# Nanobody Recognition of an Archaeal CRM Domain-Containing Protein

The target is a CRM domain-containing protein from Archaea.

Target sequence: MSALRKRDTKGSKFCAWCQEMKEIPANIRRMAHDRDFRVTLRIGRSGLSDAMYDELNAQLSSRKVVKIKINKGLTDEREERRQIFEEIAERTGSVLVDARGNVAIYWLK

Starting nanobody: QLQLVESGGGLVQAGGSMRLSCAASRNIRVLRIGWHRQAPGKQRELVAKILLRSIKYADSVKGRFTISRDNTKNTVYLQMNSLKVEDTAVYYCAALDLETNRRYWGQGTQVTVSS

Folding the sequences together gives this model.
């Protein structure tokens, strides 16, 4: 599902993203939007290191749904941040459920 | 750990074109690579940068300059068209390694646009 992104229009997100979001179970969507759902991994000065991925993969394996935050200093640019969040989903084999500001939520199906 | 080698600078007439190259000593997939320039008496300014599929240009060069990358050659290019005298500057390649959060700079290459 996450690998089925299509690019039918130039620069468009017309794609499997829209279909994949609709296939997320309702309980996962509710968890992702719960205001009490805590960030459990912060990406700071060490960047997107192997240690960071090891920790995120461990959390995803244990909890299935993980909220992360990119601390200020890695990038201020919204488009760069979106690309980083998508790269993280690809590297972990997880679904990017939501992304707002410096925060993203991943679900390991 | 990361070396950046710039090439392609020189003298060009206004209205002309020039391509700068920045070769990295290793894989550039998760590197933010960009070009900055510093004209005499001015502060260094961003010209263009690229990270994954994200590209940004300074307003002063939009439509005239194009940044691109070749991951197989670990190289980023700056194609500069319709050059103006005010584009005269030392151009620096810079990289931010997102895996280590370290920044690297090249030594710079002079671009001189004559009228």
């Amino acid at each position: 599902m996450s690998a089925l992104r299509k690019r039918d229009t130039k620069g468009s997100k017309f794609c499997a993203w829209c279909q994949e979001m609709k296939e997320i179970p309702a309980n996962i969507r509710r968890m992702a939007h719960d205001r009490d759902f805590r960030v459990t991994l912060r990406i700071g000065r060490s960047g997107l290191s192997d240690a960071m991925y090891d920790e995120l993969n461990a959390q995803l394996s244990s909890r299935k749904v993980v909220k992360i935050k990119i601390n200020k200093g890695l990038t201020d640019e919204r488009e760069e941040r979106r690309q980083i969040f998508e790269e993280i989903a690809e590297r972990t084999g997880s679904v990017l459920v939501d992304a707002r500001g410096n925060v993203a939520i991943y679900w390991l199906k | 750990q990361l070396q950046l080698v710039e090439s392609g600078g020189g003298l060009v007439q206004a209205g002309g074109s020039m391509r700068l190259s920045c070769a990295a000593s290793r894989n550039i997939r998760v590197l933010r690579i960009g070009w900055h320039r510093q004209a005499p008496g001015k502060q260094r300014e961003l010209v263009a940068k690229i990270l994954l599929r994200s590209i940004k240009y300074a307003d002063s060069v939009k439509g005239r300059f194009t940044i691109s990358r070749d991951n197989t050659k670990n190289t980023v290019y700056l194609q500069m068209n319709s050059l103006k005298v005010e584009d005269t500057a030392v151009y620096y390649c810079a990289a931010l390694d997102l895996e280590t959060n370290r920044r690297y700079w090249g030594q710079g290459t002079q671009v001189t646009v004559s009228s």

All structures and changes in binding described here come from computation, not experiment.

## 1. R53N

Binder R53 (numbered sequentially along the chain), in CDR2, hydrogen-bonds to target Q83 and forms a salt bridge with E86. With asparagine, the model finds binding about as likely as for the starting design, which remains the baseline. N53 only grazes Q83, so the arginine's contacts appear dispensable.

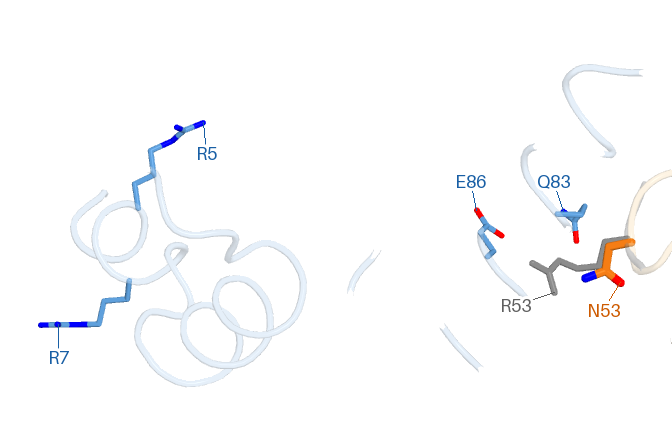
R53N near target Q83 and E86, with the old side chain gray, the new one orange and target residues blue. Here and below, any dashes link polar atoms that lie close in one sampled model; a bond that most other predictions lack is treated as absent in the text.

## 2. L52K

L52, also in CDR2, rests against target Q83. The lysine variant is less likely to bind, by the model, and is dropped. It has no reliable predicted placement, but this part of the target helix may prefer a nonpolar partner despite its many acids.

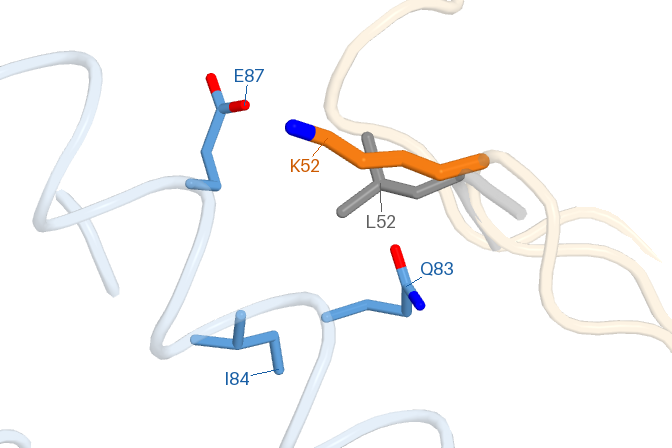
L52K laid onto the baseline pose, near target Q83, I84 and E87.

## 3. K49R, L96F, L98S, T100Q

K49 in CDR2 pairs with target E77 and E80. In CDR3, L98 makes a backbone hydrogen bond with target L48 and nestles against L48, L74 and I84, while L96 and T100 make only glancing contacts.

Predicted binding becomes less likely, and the baseline stands. The pose is uncertain. Losing L98's hydrophobic side chain is a plausible cause, though no mutation is isolated.

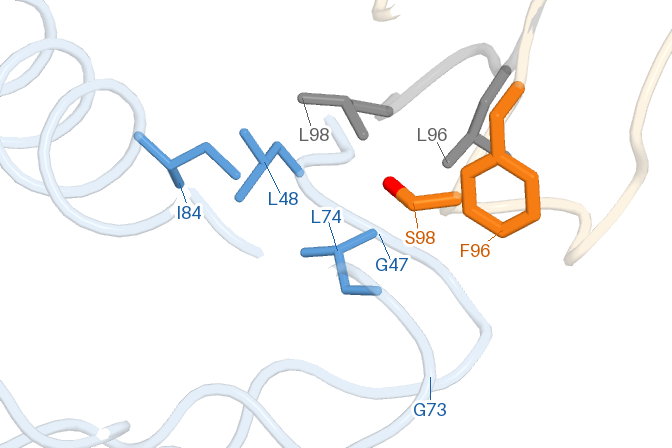
L98S and L96F laid onto the baseline pose, near target L48, L74 and I84.

## 4. K49H, L51V, R53A

In CDR2, K49 and R53 form salt bridges with target acids, and L51 lies against target E80 and I84. The model rates this variant less likely to bind, so it is discarded. Its contacts are unresolved, but reduced positive charge and a shorter hydrophobic side chain could both contribute.

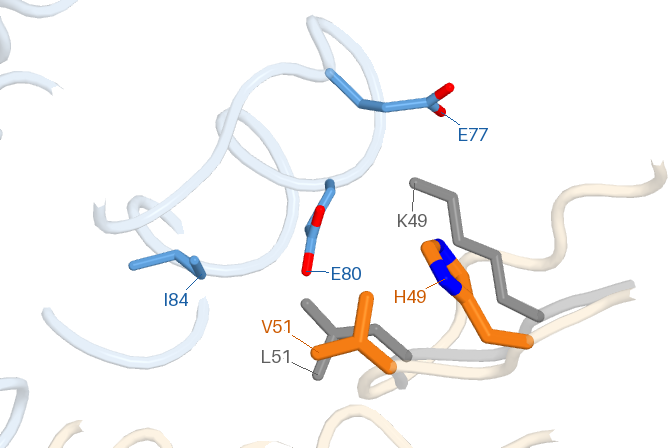
K49H and L51V near target E77, E80 and I84.

## 5. S54R

The small S54 of CDR2 sits against target E79 and E80. Arginine makes binding less likely in the model and is not kept. No dependable pose emerges. The charge looks suitable, so the difficulty may lie in accommodating arginine's long, flexible shape.

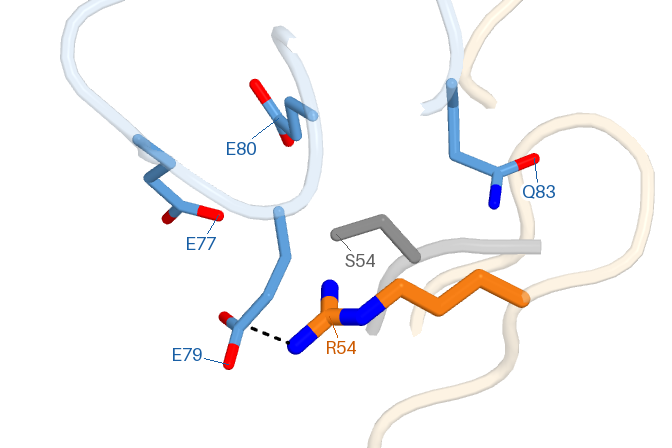
S54R near target E77, E79, E80 and Q83.

## 6. R32E

R32 in CDR1 forms a salt bridge with target E80. With the charge reversed, the nanobody is less likely to bind, by the model, and arginine stays. The variant cannot be placed reliably, but glutamate probably turns an attraction into a repulsion.

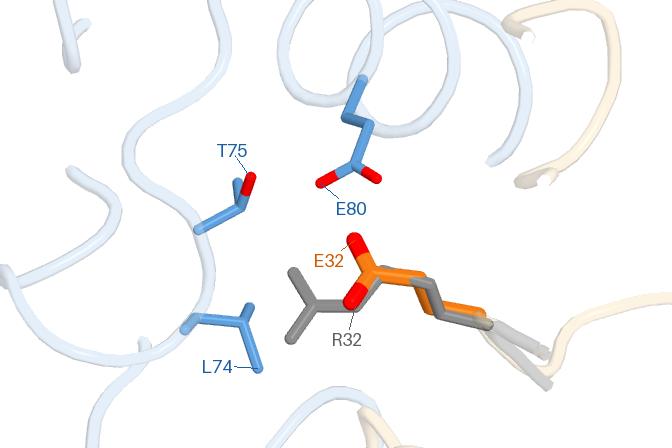
R32E laid onto the baseline pose, near target L74, T75 and E80.

## 7. S54Y

Tyrosine replaces the CDR2 serine beside target E79 and E80. By the model, this variant is more likely to bind, and it becomes the baseline.

Y54 hydrogen-bonds to target E77 and lies against E77, E79, E80 and Q83. The likely advantage is a broad ring that covers the carbon portions of these side chains while offering a polar hydroxyl. Nearby, binder R32 gains a salt bridge with target D76, and binder R53 trades its earlier Q83 contacts for a backbone hydrogen bond.

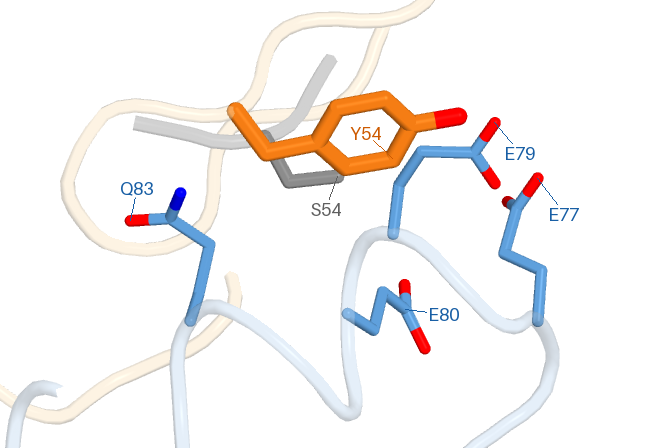
S54Y near target E77, E79, E80 and Q83.

## 8. L51F, Y54E, E99V, R103L

Binder L51 touches target E80, and Y54 covers the surrounding acidic patch. In CDR3, E99 pairs with target R91, and R103 brushes target D76. The model judges binding far less likely, leaving the baseline in place. The pose is unresolved. Swapping the ring for a carboxylate among acids is a likely liability, although the other mutations may share responsibility.

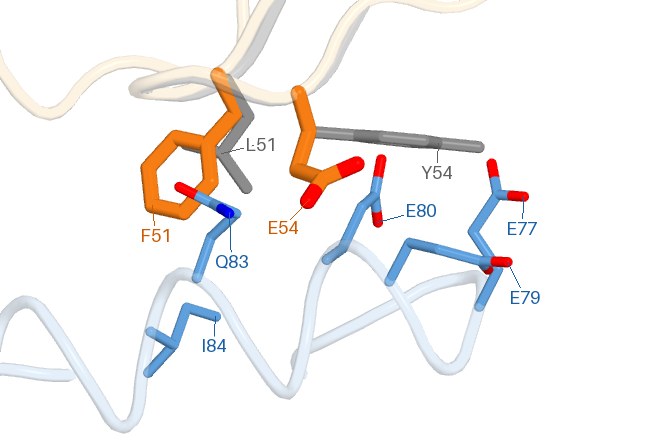
Y54E and L51F laid onto the baseline pose, near target E77, E79, E80 and I84.

## 9. L52F, R53G, Y54S, N101G

Binder L52 contacts target Q83 and E87, R53 pairs with E86, and Y54 bonds to E77. N101 in CDR3 hydrogen-bonds to the backbone of target R45. This combination is less likely to bind, by the model, and is set aside.

F52 keeps leucine's partners and G53 retains the backbone bond to Q83, but the E86 bridge and R45 bond disappear, as do bridges to target D76. S54 touches only E79 and E80. Since this reverses variant 7, losing tyrosine probably contributes.

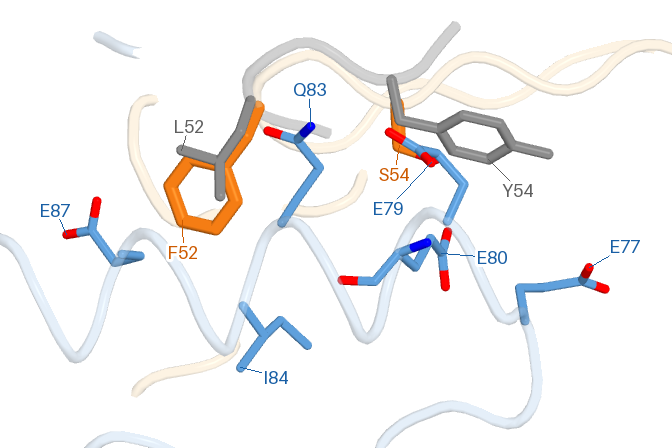
Y54S and L52F near target E77, E79, E80, Q83 and E87.

## 10. E99S

E99 in CDR3 forms a salt bridge with target R91. Serine raises the modelled likelihood of binding and joins the baseline. S99 merely skims target S46, L48 and S49, so its contacts do not explain the gain. Shedding a negative charge may help against a largely acidic site.

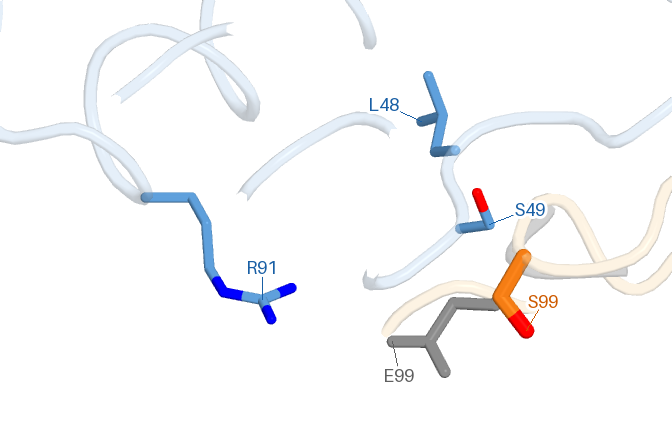
E99S near target L48, S49 and R91.

## 11. R53N, Y54R, N101Y

Binder R53 pairs with target E86, Y54 covers the acidic patch, and N101 contacts target R45 and L74. The variant is far less likely to bind, according to the model, and is rejected. It has no trustworthy pose. R53N alone changed little earlier, so suspicion falls on replacing Y54 with arginine and perhaps on crowding by Y101.

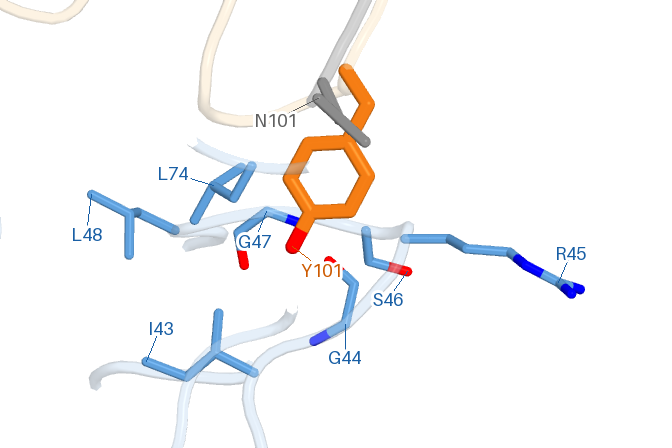
N101Y laid onto the baseline pose, near target R45, S46, L48 and L74.

## 12. V30N, L52F, R53G, Y54S

V30 in CDR1 lightly touches target E87, while L52, R53 and Y54 line the target helix around Q83. Binding is less likely in the model, and the baseline holds. N30 makes little contact, F52 additionally reaches target I84, and G53 loses the E86 bridge. S54 again gives up E77 and Q83, a probable part of the cost.

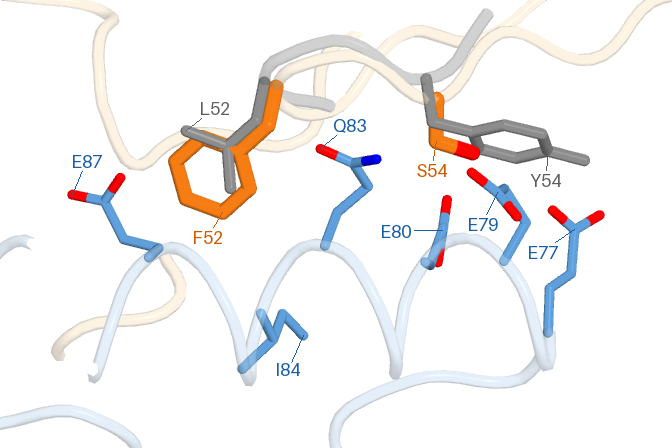
Y54S and L52F near target E77, E80, Q83, I84 and E87.

## 13. L51M, Y54H, S99T

Binder L51 rests on target E80 and I84, Y54 bonds to E77, and S99 skims the loop around target L48. The model makes this variant less likely to bind, and it is not retained.

M51 keeps leucine's partners and T99 remains peripheral, although binder L98 loses its packing against L48. H54 touches only target E79 and Q83, suggesting that a smaller ring cannot span the patch.

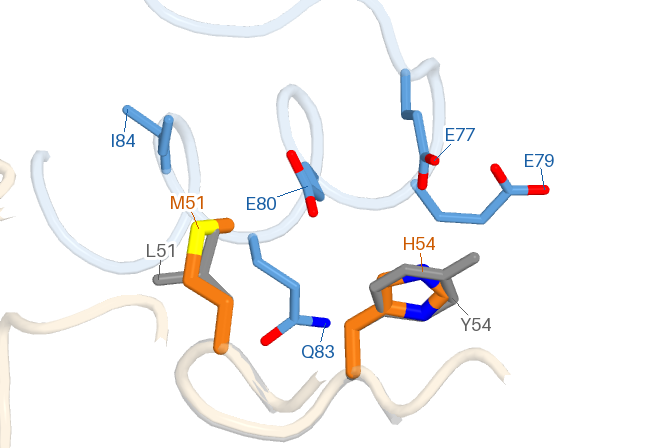
Y54H and L51M near target E77, E79, E80, Q83 and I84.

## 14. L96R, L98M, T100N

In CDR3, L96 grazes target L74, L98 sits against target L48, L74 and I84, and T100 brushes target R45 and S46. Together the mutations make predicted binding more likely, and all enter the baseline.

R96 hydrogen-bonds to the target backbone at G73 and L74, leans on L74 and forms a salt bridge with D76. M98 preserves the backbone bond to L48 and the packing against L74 and I84, while N100 stays marginal. Arginine's new polar contacts offer the readiest explanation, though it is not tested alone.

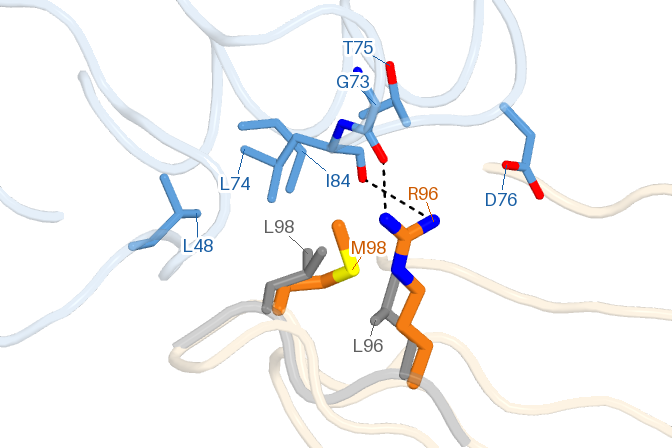
L98M and L96R near target L48, G73, L74, D76 and I84.

## 15. N101G

Binder N101 bonds to the backbone of target R45 and touches L74. Removing its side chain leaves the modelled likelihood of binding essentially unchanged, so the baseline keeps asparagine. G101 makes only faint contact, and binder R96 loses its D76 bridge. A new backbone hydrogen bond between binder N100 and target S46 may compensate.

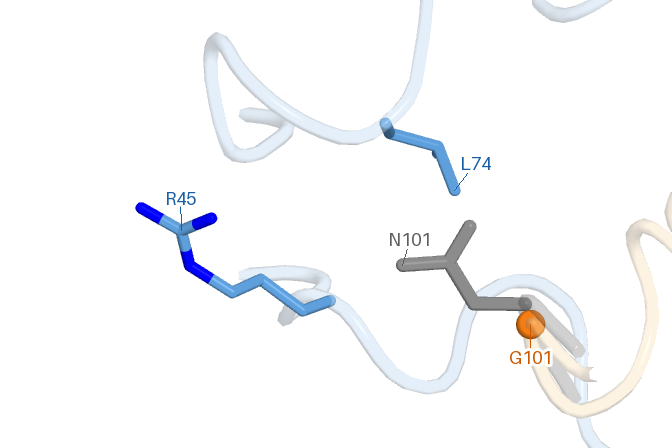
N101G near target R45 and L74.

## 16. R29D, L31V, N101G, R103D

R29 in CDR1 forms salt bridges with target E87 and E90, and N101 bonds to target R45. Neither L31 in CDR1 nor R103 in CDR3 has a persistent target contact. By the model, the variant is more likely to bind, and it becomes the baseline.

D29 sits near the like-charged E87, V31 and D103 make no steady contact, and G101 loses the R45 bond. Binder R32 and L51 gain packing against target E80 and Q83, respectively, while R96 loses its D76 bridge. These mixed changes do not readily explain the improvement.

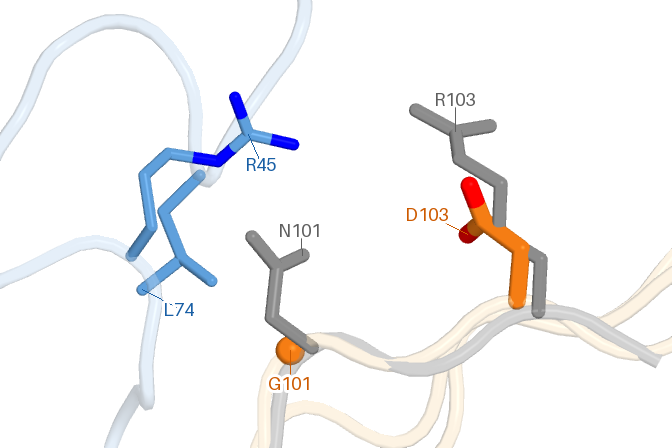
N101G and R103D, shown with target R45 and L74.

## What the predictions favor

Variant 16 is the best design overall, and by the model it is far more likely to bind than the starting nanobody. It carries R29D, L31V, S54Y, L96R, L98M, E99S, T100N, N101G and R103D.

Final sequence: QLQLVESGGGLVQAGGSMRLSCAASRNIDVVRIGWHRQAPGKQRELVAKILLRYIKYADSVKGRFTISRDNTKNTVYLQMNSLKVEDTAVYYCAARDMSNGRDYWGQGTQVTVSS

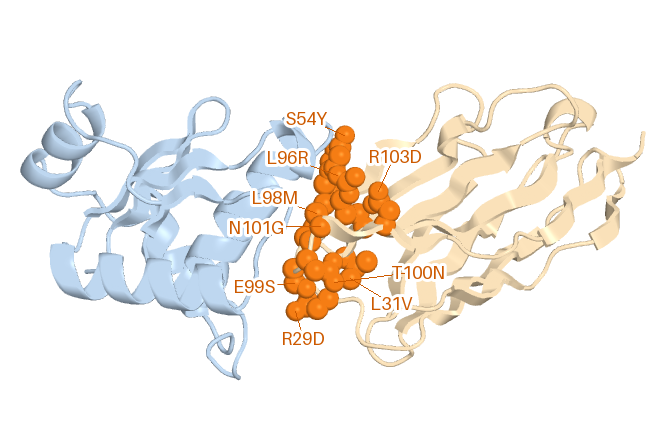
The final complex, with the target pale blue, the binder pale orange and side chains that differ from the start as orange spheres.

The predictions favor a binder that meets target D76, E77 and E80 with positive side chains, here R32, K49 and K56. Along the adjoining helix, they favor nonpolar residues at binder positions 51 and 52, and a tyrosine at 54 that combines broad packing with a hydrogen bond.

In CDR3, the favored arrangement has a hydrophobic residue at 98 against target L74 and I84, a small neutral serine at 99, and backbone hydrogen bonds from these positions to target L48 and S49. Arginine at 96 adds bonds to the target backbone, although its benefit is seen only in combination.

Changes to avoid, by the model, are glutamate at 32, lysine at 52 and arginine at 54, and every variant that gives up Y54 also fares worse. Salt bridges need not all be preserved: those from binder positions 29, 53 and 99 each disappear in a variant predicted to be about as likely, or more likely, to bind.